Tuning a nanobody against a YppF-like protein

A phenylalanine sat on a helix of the target, offering its aromatic ring to a binder, with leucines close by and a lysine one turn along. The target was a YppF-like protein from Thermoactinomycetaceae, possibly just one domain of it, and the binder was a nanobody of 119 residues. All structures here were predicted, and the verdicts on binding came from scoring those models, with nothing measured.

Target sequence: MPYNFPTYQAYLERYKMFWSEEGDGRPPLLSEQEFQQSFQLLRDSYQTYQDMIDQGMEDQAAHYYMNVIHFLENKLAIADGYDNFIEGRL

Starting nanobody: EVQLVESGGGVVQPGGSLRLSCAASGSSISLYDVAWYRQAPGKQRELVALISRSGLIVSADSVKGRFTISRVNAKDTVYLQMNSLRPEDTALYYCYMWRLAGGEFSYYWGQGTLVTVSS

Predicted starting complex, target first:
């Protein structure tokens, strides 16, 4: 399940704007379907990260962020990070 | 003891193909998300492709359309099919798997398999 409608649509729209402004005339690297799949992975990864933080596993959470989450954020052109991503905290 | 063993590396000419295997023992690979990483001499380690437990796939831009990650849980193995190989793909390739279950984060690295692309 998506976390909520504003979060996914906002990130998709920002990704499309990124390529219209920053892509230097290049087409977007991800189709909308590929974006949706990668976004689902990022949401799952943020939930895993949150679970680790909730259980006091700070070193492991940092390791996971560095090795997995950063890759997904870069693929999706997302710079907000975990703290701004969790709906209900915004 | 949980272990990951990579195989399938070797020397290949530009334009060639290789298939890498990552075999898990001591646990079922179906419980894990899995990724292939590579590290070339003098470069930072980079994630190449990732496949989740549910089959979702993401690949690095540099290999999109050329490399395909897949999993066969019945064989406890994840594969990386590498096509249209280029000299810049030369690296040590290793697999990484992880899971969070019951308040425990587990992760494992293989020792790597060398891929050399040269004429």
């Amino acid at each position: 399940m998506p976390y909520n409608f504003p979060t996914y649509q906002a990130y998709l729209e920002r990704y499309k704007m990124f390529w219209s402004e920053e892509g230097d005339g290049r087409p977007p690297l991800l189709s909308e379907q590929e974006f949706q799949q990668s976004f689902q992975l990022l949401r799952d990864s943020y939930q895993t990260y949150q679970d680790m933080i909730d259980q006091g596993m700070e070193d492991q959470a940092a390791h996971y962020y560095m090795n997995v989450i950063h890759f997904l954020e870069n693929k999706l052109a997302i710079a907000d990070g975990y703290d701004n991503f969790i709906e209900g905290r915004l | 003891e949980v272990q990951l063993v990579e195989s399938g590396g070797g020397v290949v000419q530009p334009g060639g193909s290789l298939r890498l295997s990552c075999a898990a023992s001591g646990s079922s690979i179906s419980l894990y998300d899995v990724a292939w990483y590579r590290q070339a001499p003098g470069k930072q380690r980079e994630l190449v492709a990732l496949i989740s437990r549910s089959g979702l796939i993401v690949s690095a831009d540099s290999v999109k359309g050329r490399f395909t990650i897949s999993r066969v849980n019945a064989k406890d193995t994840v594969y990386l099919q590498m096509n249209s190989l280029r000299p810049e793909d030369t690296a040590l390739y290793y697999c990484y798997m992880w899971r969070l279950a019951g308040g425990e984060f587990s992760y494992y690295w293989g020792q790597g398999t060398l891929v050399t692309v040269s004429s």

Numbering ran sequentially along each chain, not by an antibody scheme. The phenylalanine was the target's F71, and the nanobody met it with framework residue L47 and CDR2 residue V58. The rest of CDR2 reached toward the target's Q37, L41 and K75, while CDR3 covered the region around its M52 and Y64. A script chose changes to the nanobody, and each mutant was built from and compared with the incumbent, the top design at that point.

The first mutant, L56Y/L100K, scored far below the starting design. L56 in CDR2 had rested against the target's Q37, Q40 and L41, and L100 in CDR3 against its T48, D51, M52 and M57. The mutant could not be placed reliably, so its contacts were unknown. A bulkier ring at one site or a charge among methionines at the other could have been responsible.

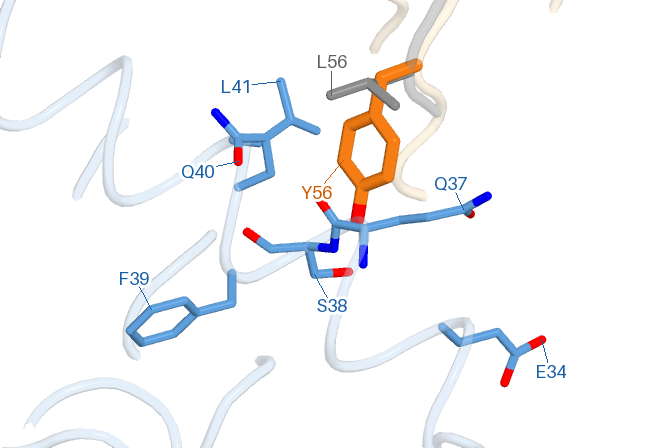
L56Y, with the mutant laid onto the earlier pose near target Q37, Q40 and L41; in close-ups the old side chain is gray, the new one orange and the target's residues blue. In every panel, a dashed line is a polar contact in that particular model; the text follows the consensus of the predictions, so the two can differ.

V58A/S106D was predicted to be beneficial. V58 had touched the target's S38, F71, L72 and K75, whereas the smaller alanine met only K75. Position 106 in CDR3 made no lasting contact as serine or aspartate. Lost contacts hardly explained a gain, though the valine may have been a tight fit. This mutant became the incumbent, and both changes were carried forward.

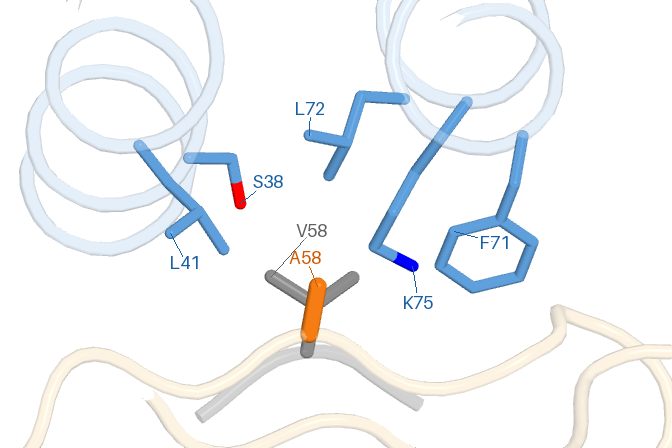
V58A beside target S38, F71, L72 and K75.

With S59Y/L100I, predicted affinity was much lower. S59 in CDR2 had made a backbone hydrogen bond to the target's K75, and L100 had lain against its D51, M52 and M57. No trustworthy pose emerged. Tyrosine adds considerable bulk, and isoleucine branches nearer the backbone than leucine, so either might have disturbed the fit.

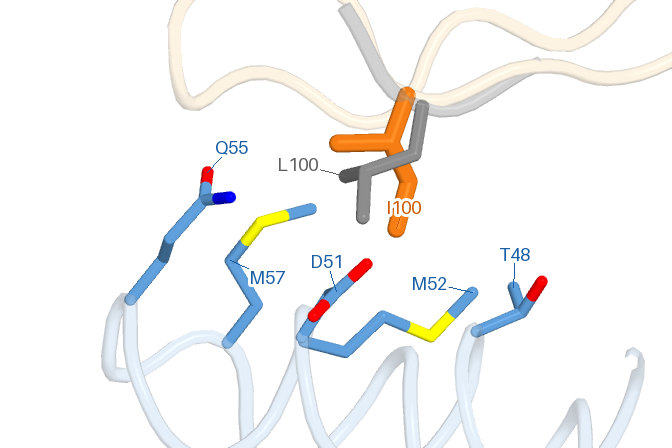
L100I near target T48, D51, M52 and M57.

S59A/F105Y brought a large predicted loss. F105 in CDR3 had contacted the target's M52, M57 and Q60, and the mutant's placement was too uncertain to show what replaced this. In effect, one hydroxyl was removed and another added. Alanine could in principle keep the backbone bond at 59, which cast some suspicion on a polar group beside the methionines, but neither change was tested alone.

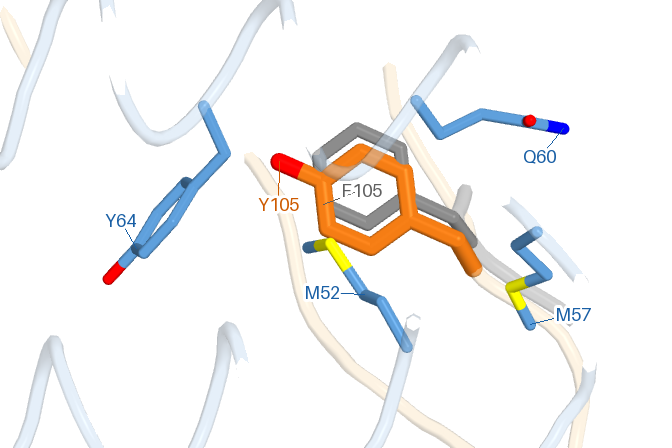
F105Y among target M52, M57, Q60 and Y64.

L56E/S59N was predicted to be strongly deleterious. The incumbent used these CDR2 positions to reach the target's Q37, Q40, L41 and K75, and the mutant had no dependable binding mode. Glutamate would probably cover L41 less well than leucine, and it would bring negative charge toward the target's D44.

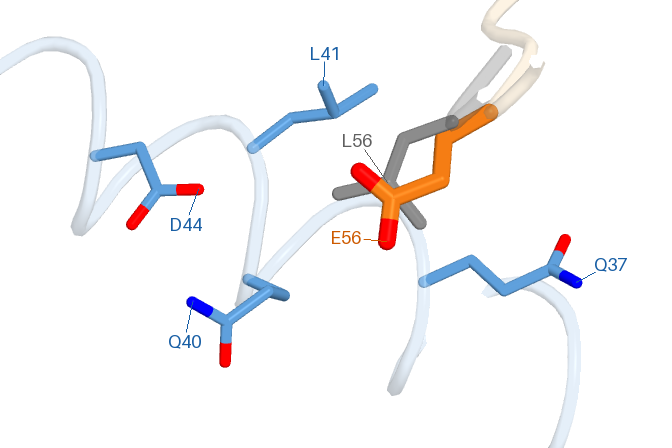
L56E near target Q37, Q40, L41 and D44.

The mutant L50W/G103A also scored far below the incumbent. L50 in CDR2 had leaned on the target's L41, while the backbone of G103 in CDR3 had hydrogen-bonded to its Q55. Again the pose was unresolved. Tryptophan may have been too large for the space between the two proteins, although an effect of alanine on the loop could not be excluded.

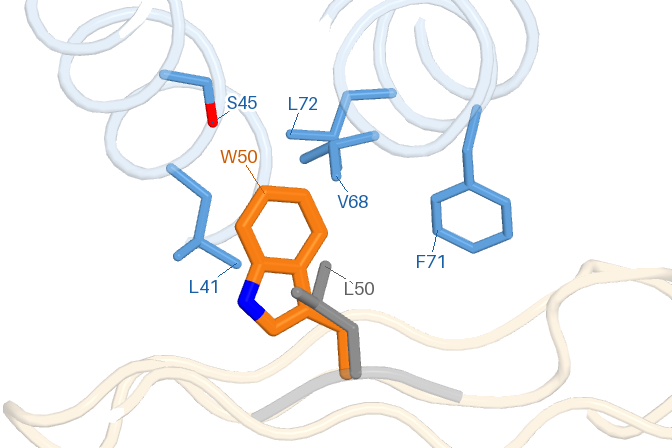
L50W facing target L41, V68, F71 and L72.

L50I/G102S gave a predicted gain. Where leucine had reached only the target's L41, isoleucine also met F71 and L72, and S102 in CDR3 grazed the target's Q55, where glycine had made no regular contact. Elsewhere, the nanobody's I57 gained a backbone hydrogen bond to target Q37, and its A60 settled against F71. A closer fit of CDR2 on this hydrophobic patch was a plausible cause, though the serine may have contributed. Both changes joined the incumbent.

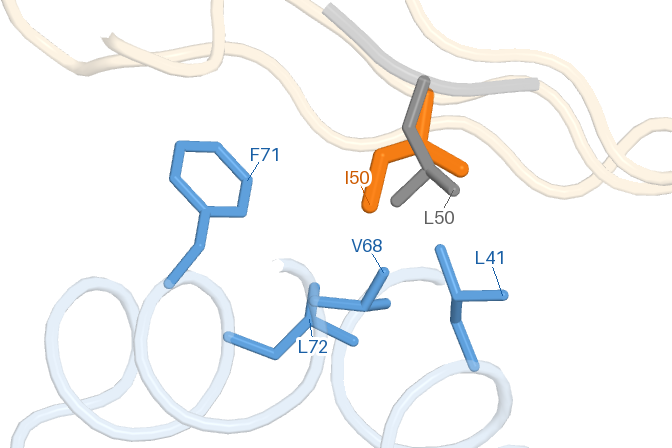
L50I with target L41, V68, F71 and L72.

For A58D/G103W, predicted affinity fell sharply. A58 had touched the target's K75, and G103 had bonded to its Q55 through the backbone. The mutant lacked a credible pose. Aspartate might seem a natural partner for lysine, but it would also sit near the target's F71 and L72, where shedding water would be costly. The large tryptophan was a second suspect.

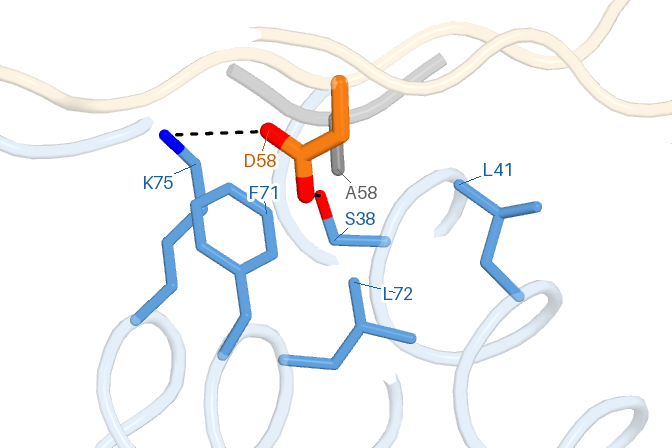
A58D near target S38, F71, L72 and K75.

I50F/L100K produced a large predicted loss. It altered both I50, which bridged the target's L41, F71 and L72, and L100, which spanned its T48, D51, M52 and M57. With no reliable model of the complex, crowding by the ring and poor burial of the lysine both remained possible.

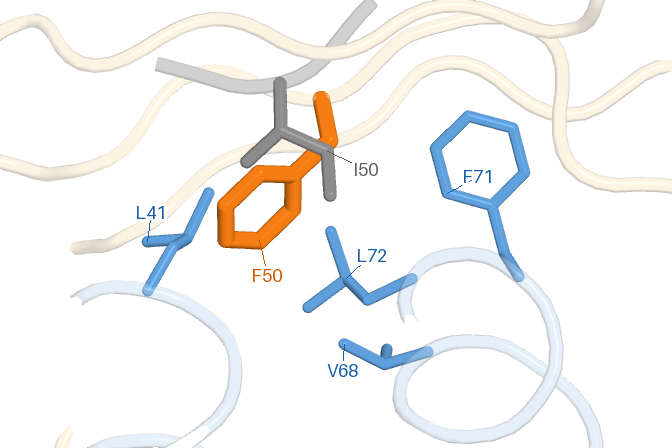
I50F facing target L41, V68, F71 and L72.

L31D/L100K scored far below the incumbent. Position 31 in CDR1 had no stable contact before or after. K100 formed a salt bridge with the target's D51 but gave up the leucine's contacts with T48, M52 and M57. The interface shifted too: the nanobody's Y37 traded its hydrogen bond to the backbone of target N67 for simple contact, I50 left target L41, and F105 left target Y64. New contacts from L47 to target V68 and from F105 to target T48 did not compensate. The likeliest reading was that an exposed ion pair was worth less than leucine's nonpolar cover.

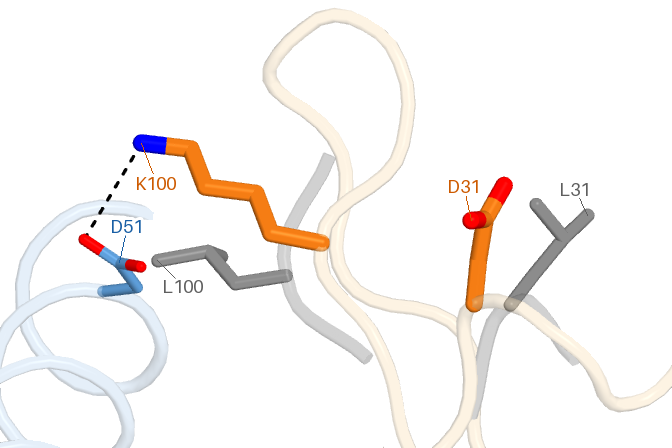
L100K and L31D, with the earlier binder laid onto the new pose and target D51 drawn.

Predicted affinity was far lower for L100F/F105L, which exchanged two CDR3 side chains. F100 only brushed the target's T48 and D51. L105 kept target M52 and reached M57, but lost Q60 and Y64. The nanobody's L47 picked up target V68, while its hydrogen bonds to target N67 and Q37 and the contact of I50 with L72 disappeared. The composition was unchanged, which suggested that shape and placement mattered beyond hydrophobicity.

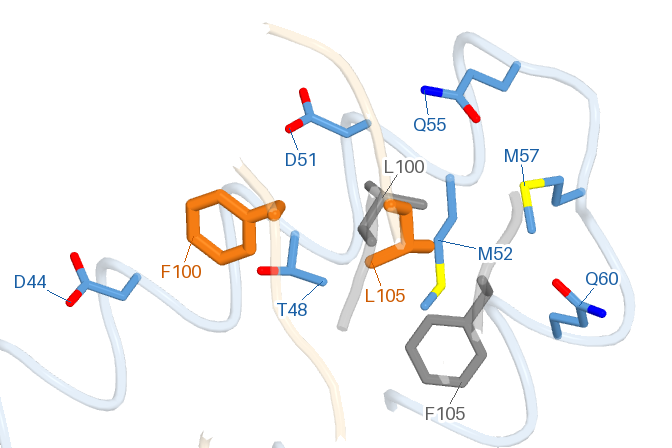
L100F and F105L around target T48, D51, M52, M57 and Q60.

I57T/L100I was predicted to be highly deleterious. In CDR2, T57 lost the backbone hydrogen bond to the target's Q37 and only skimmed its S38 and L41. I100 retained target T48 and M52 but not D51 or M57. Isoleucine's earlier branch apparently covered less of the patch, though the lost bond could also have mattered.

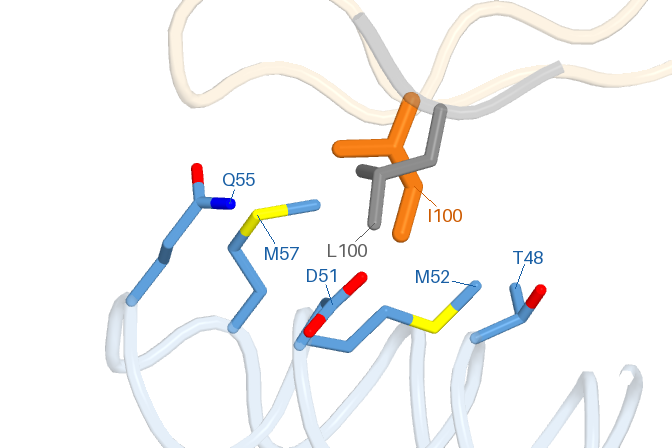
L100I beside target T48, D51, M52 and M57.

A steep predicted loss followed E104Y/F105S. Position 104 in CDR3 stayed at the fringe of the target's Q55 and M57 with either side chain. S105 kept target Q60 but no longer reached M52 or Y64. The nanobody's A60 also left F71, while its Y96 gained a contact with target H63. Removing the ring that linked a methionine and a tyrosine was the more probable cause.

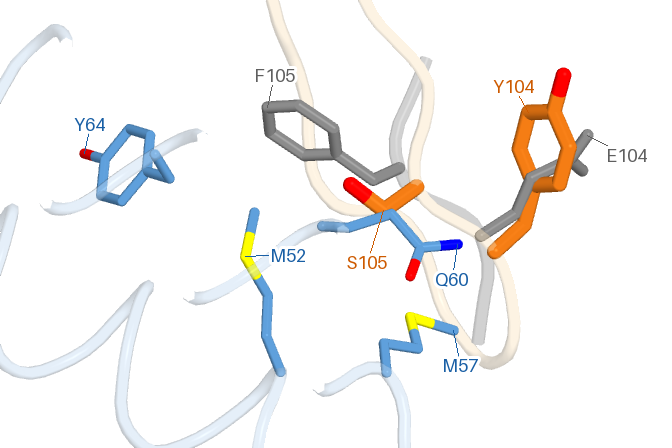
F105S and E104Y near target M52, M57, Q60 and Y64.

I57F/Y107E scored above the incumbent. F57 kept the backbone hydrogen bond to the target's Q37 and also lay against that residue, as a flat ring can against a glutamine. Y107 in CDR3 had touched target H63 in the starting design but no longer did so consistently, and neither did E107. The added contact offered an explanation, without isolating either change, and both were carried forward.

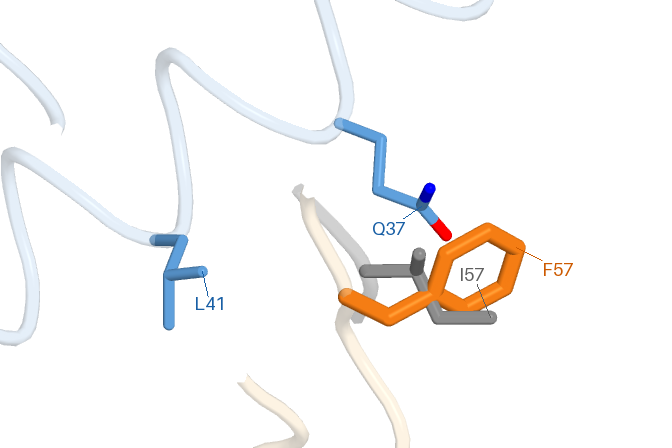
I57F next to target Q37 and L41.

I50V/L56K led to a large predicted loss. The shorter V50 held on to the target's F71 but lost L41. K56 preserved the leucine's contacts with target Q37, Q40 and L41 and added a salt bridge to D44. That bridge evidently could not rescue the pair, perhaps because valine left a gap or because a charge near L41 carried its own cost.

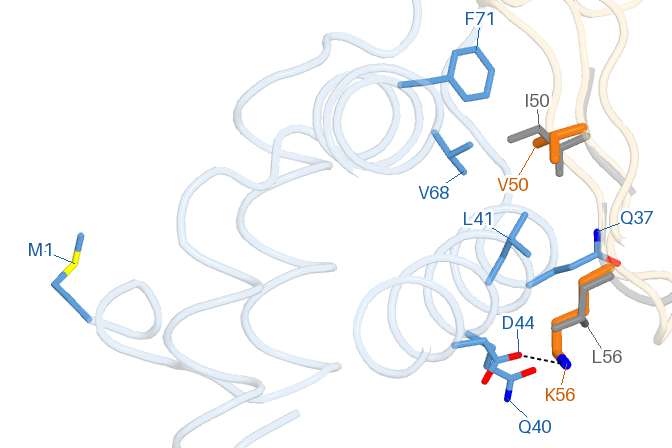
L56K and I50V with target Q37, Q40, L41, D44 and F71.

F57A/G103Q was predicted to be neutral, and the incumbent stayed. A57 lost the ring's contact and the hydrogen bond with the target's Q37, retaining only glancing contact with Q37 and S38. Q103 kept the backbone bond to target Q55, so glycine was not essential there. The contacts did not explain the tie: either F57 contributed little or the glutamine offset its removal.

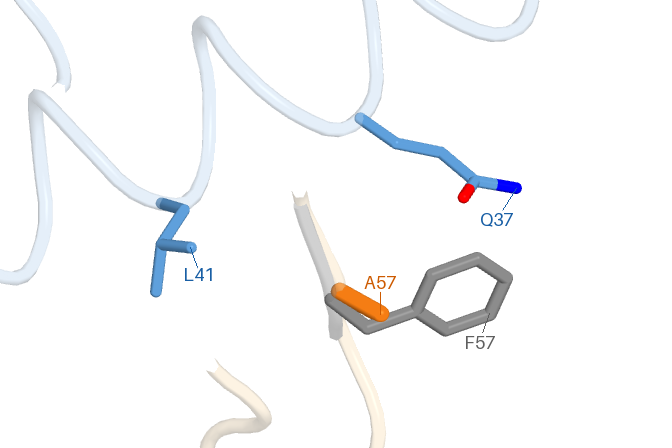
F57A beside target Q37 and L41.

S52E/L100P scored far below the incumbent. S52 in CDR2 had only just reached the target's L41, whereas glutamate pressed against L41 and D44, bringing like charges together. P100 gave up the leucine's patch except for a faint touch on target T48. The nanobody's I50 lost L41 and its F57 lost hold of Q37, although F105 gained target M57. Repulsion and a stiffened, poorly fitting CDR3 could each have contributed.

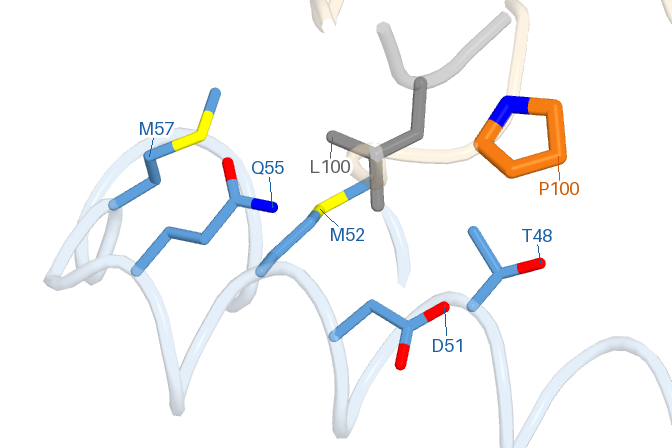
L100P near target T48, D51, M52 and M57.

The best design overall was the incumbent carrying L50I/I57F/V58A/G102S/S106D/Y107E. It scored far above the start, and its interface was predicted with confidence.

Final nanobody: EVQLVESGGGVVQPGGSLRLSCAASGSSISLYDVAWYRQAPGKQRELVAIISRSGLFASADSVKGRFTISRVNAKDTVYLQMNSLRPEDTALYYCYMWRLASGEFDEYWGQGTLVTVSS

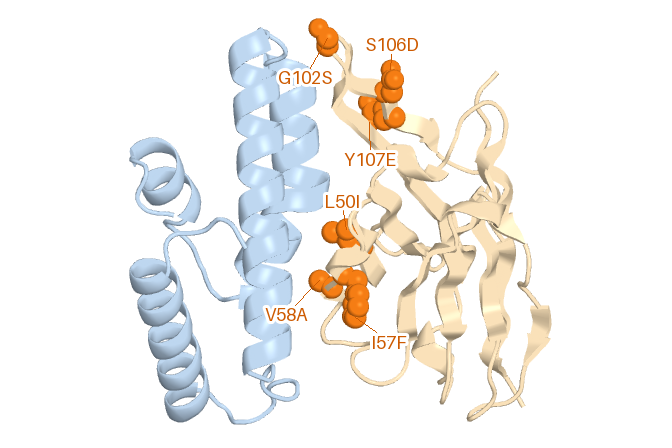
The whole final complex, with the target pale blue, the nanobody pale orange and the side chains that differ from the start as orange spheres.

Since all changes came in pairs, preferences at single positions remained inferences. On the CDR2 side, the predictions favored compact nonpolar residues: isoleucine at 50 against the target's L41 and F71, leucine at 56 along its Q37, Q40 and L41, and alanine at 58 beside its K75. Phenylalanine suited 57 but appeared dispensable. Serine stayed at 59, where every replacement was part of a predicted loss. The framework, never varied, supplied L47 and A60 against F71, Y37 bonded to the backbone of target N67, and salt bridges from D61 to target K75 and from K64 to target E34.

In CDR3, the predictions favored leucine at 100 over the target's T48, D51, M52 and M57, and phenylalanine at 105 across its M52, Q60 and Y64, with the unvaried W98 against its Y64 and V68. Every mutant altering 100 or 105 scored far lower. The models also argued against aromatic bulk or a shorter side chain at 50, acids at 52, 56 or 58, and trading a well-fitted leucine for a lysine salt bridge. New charges were accepted at 106 and 107, where they stayed clear of the target.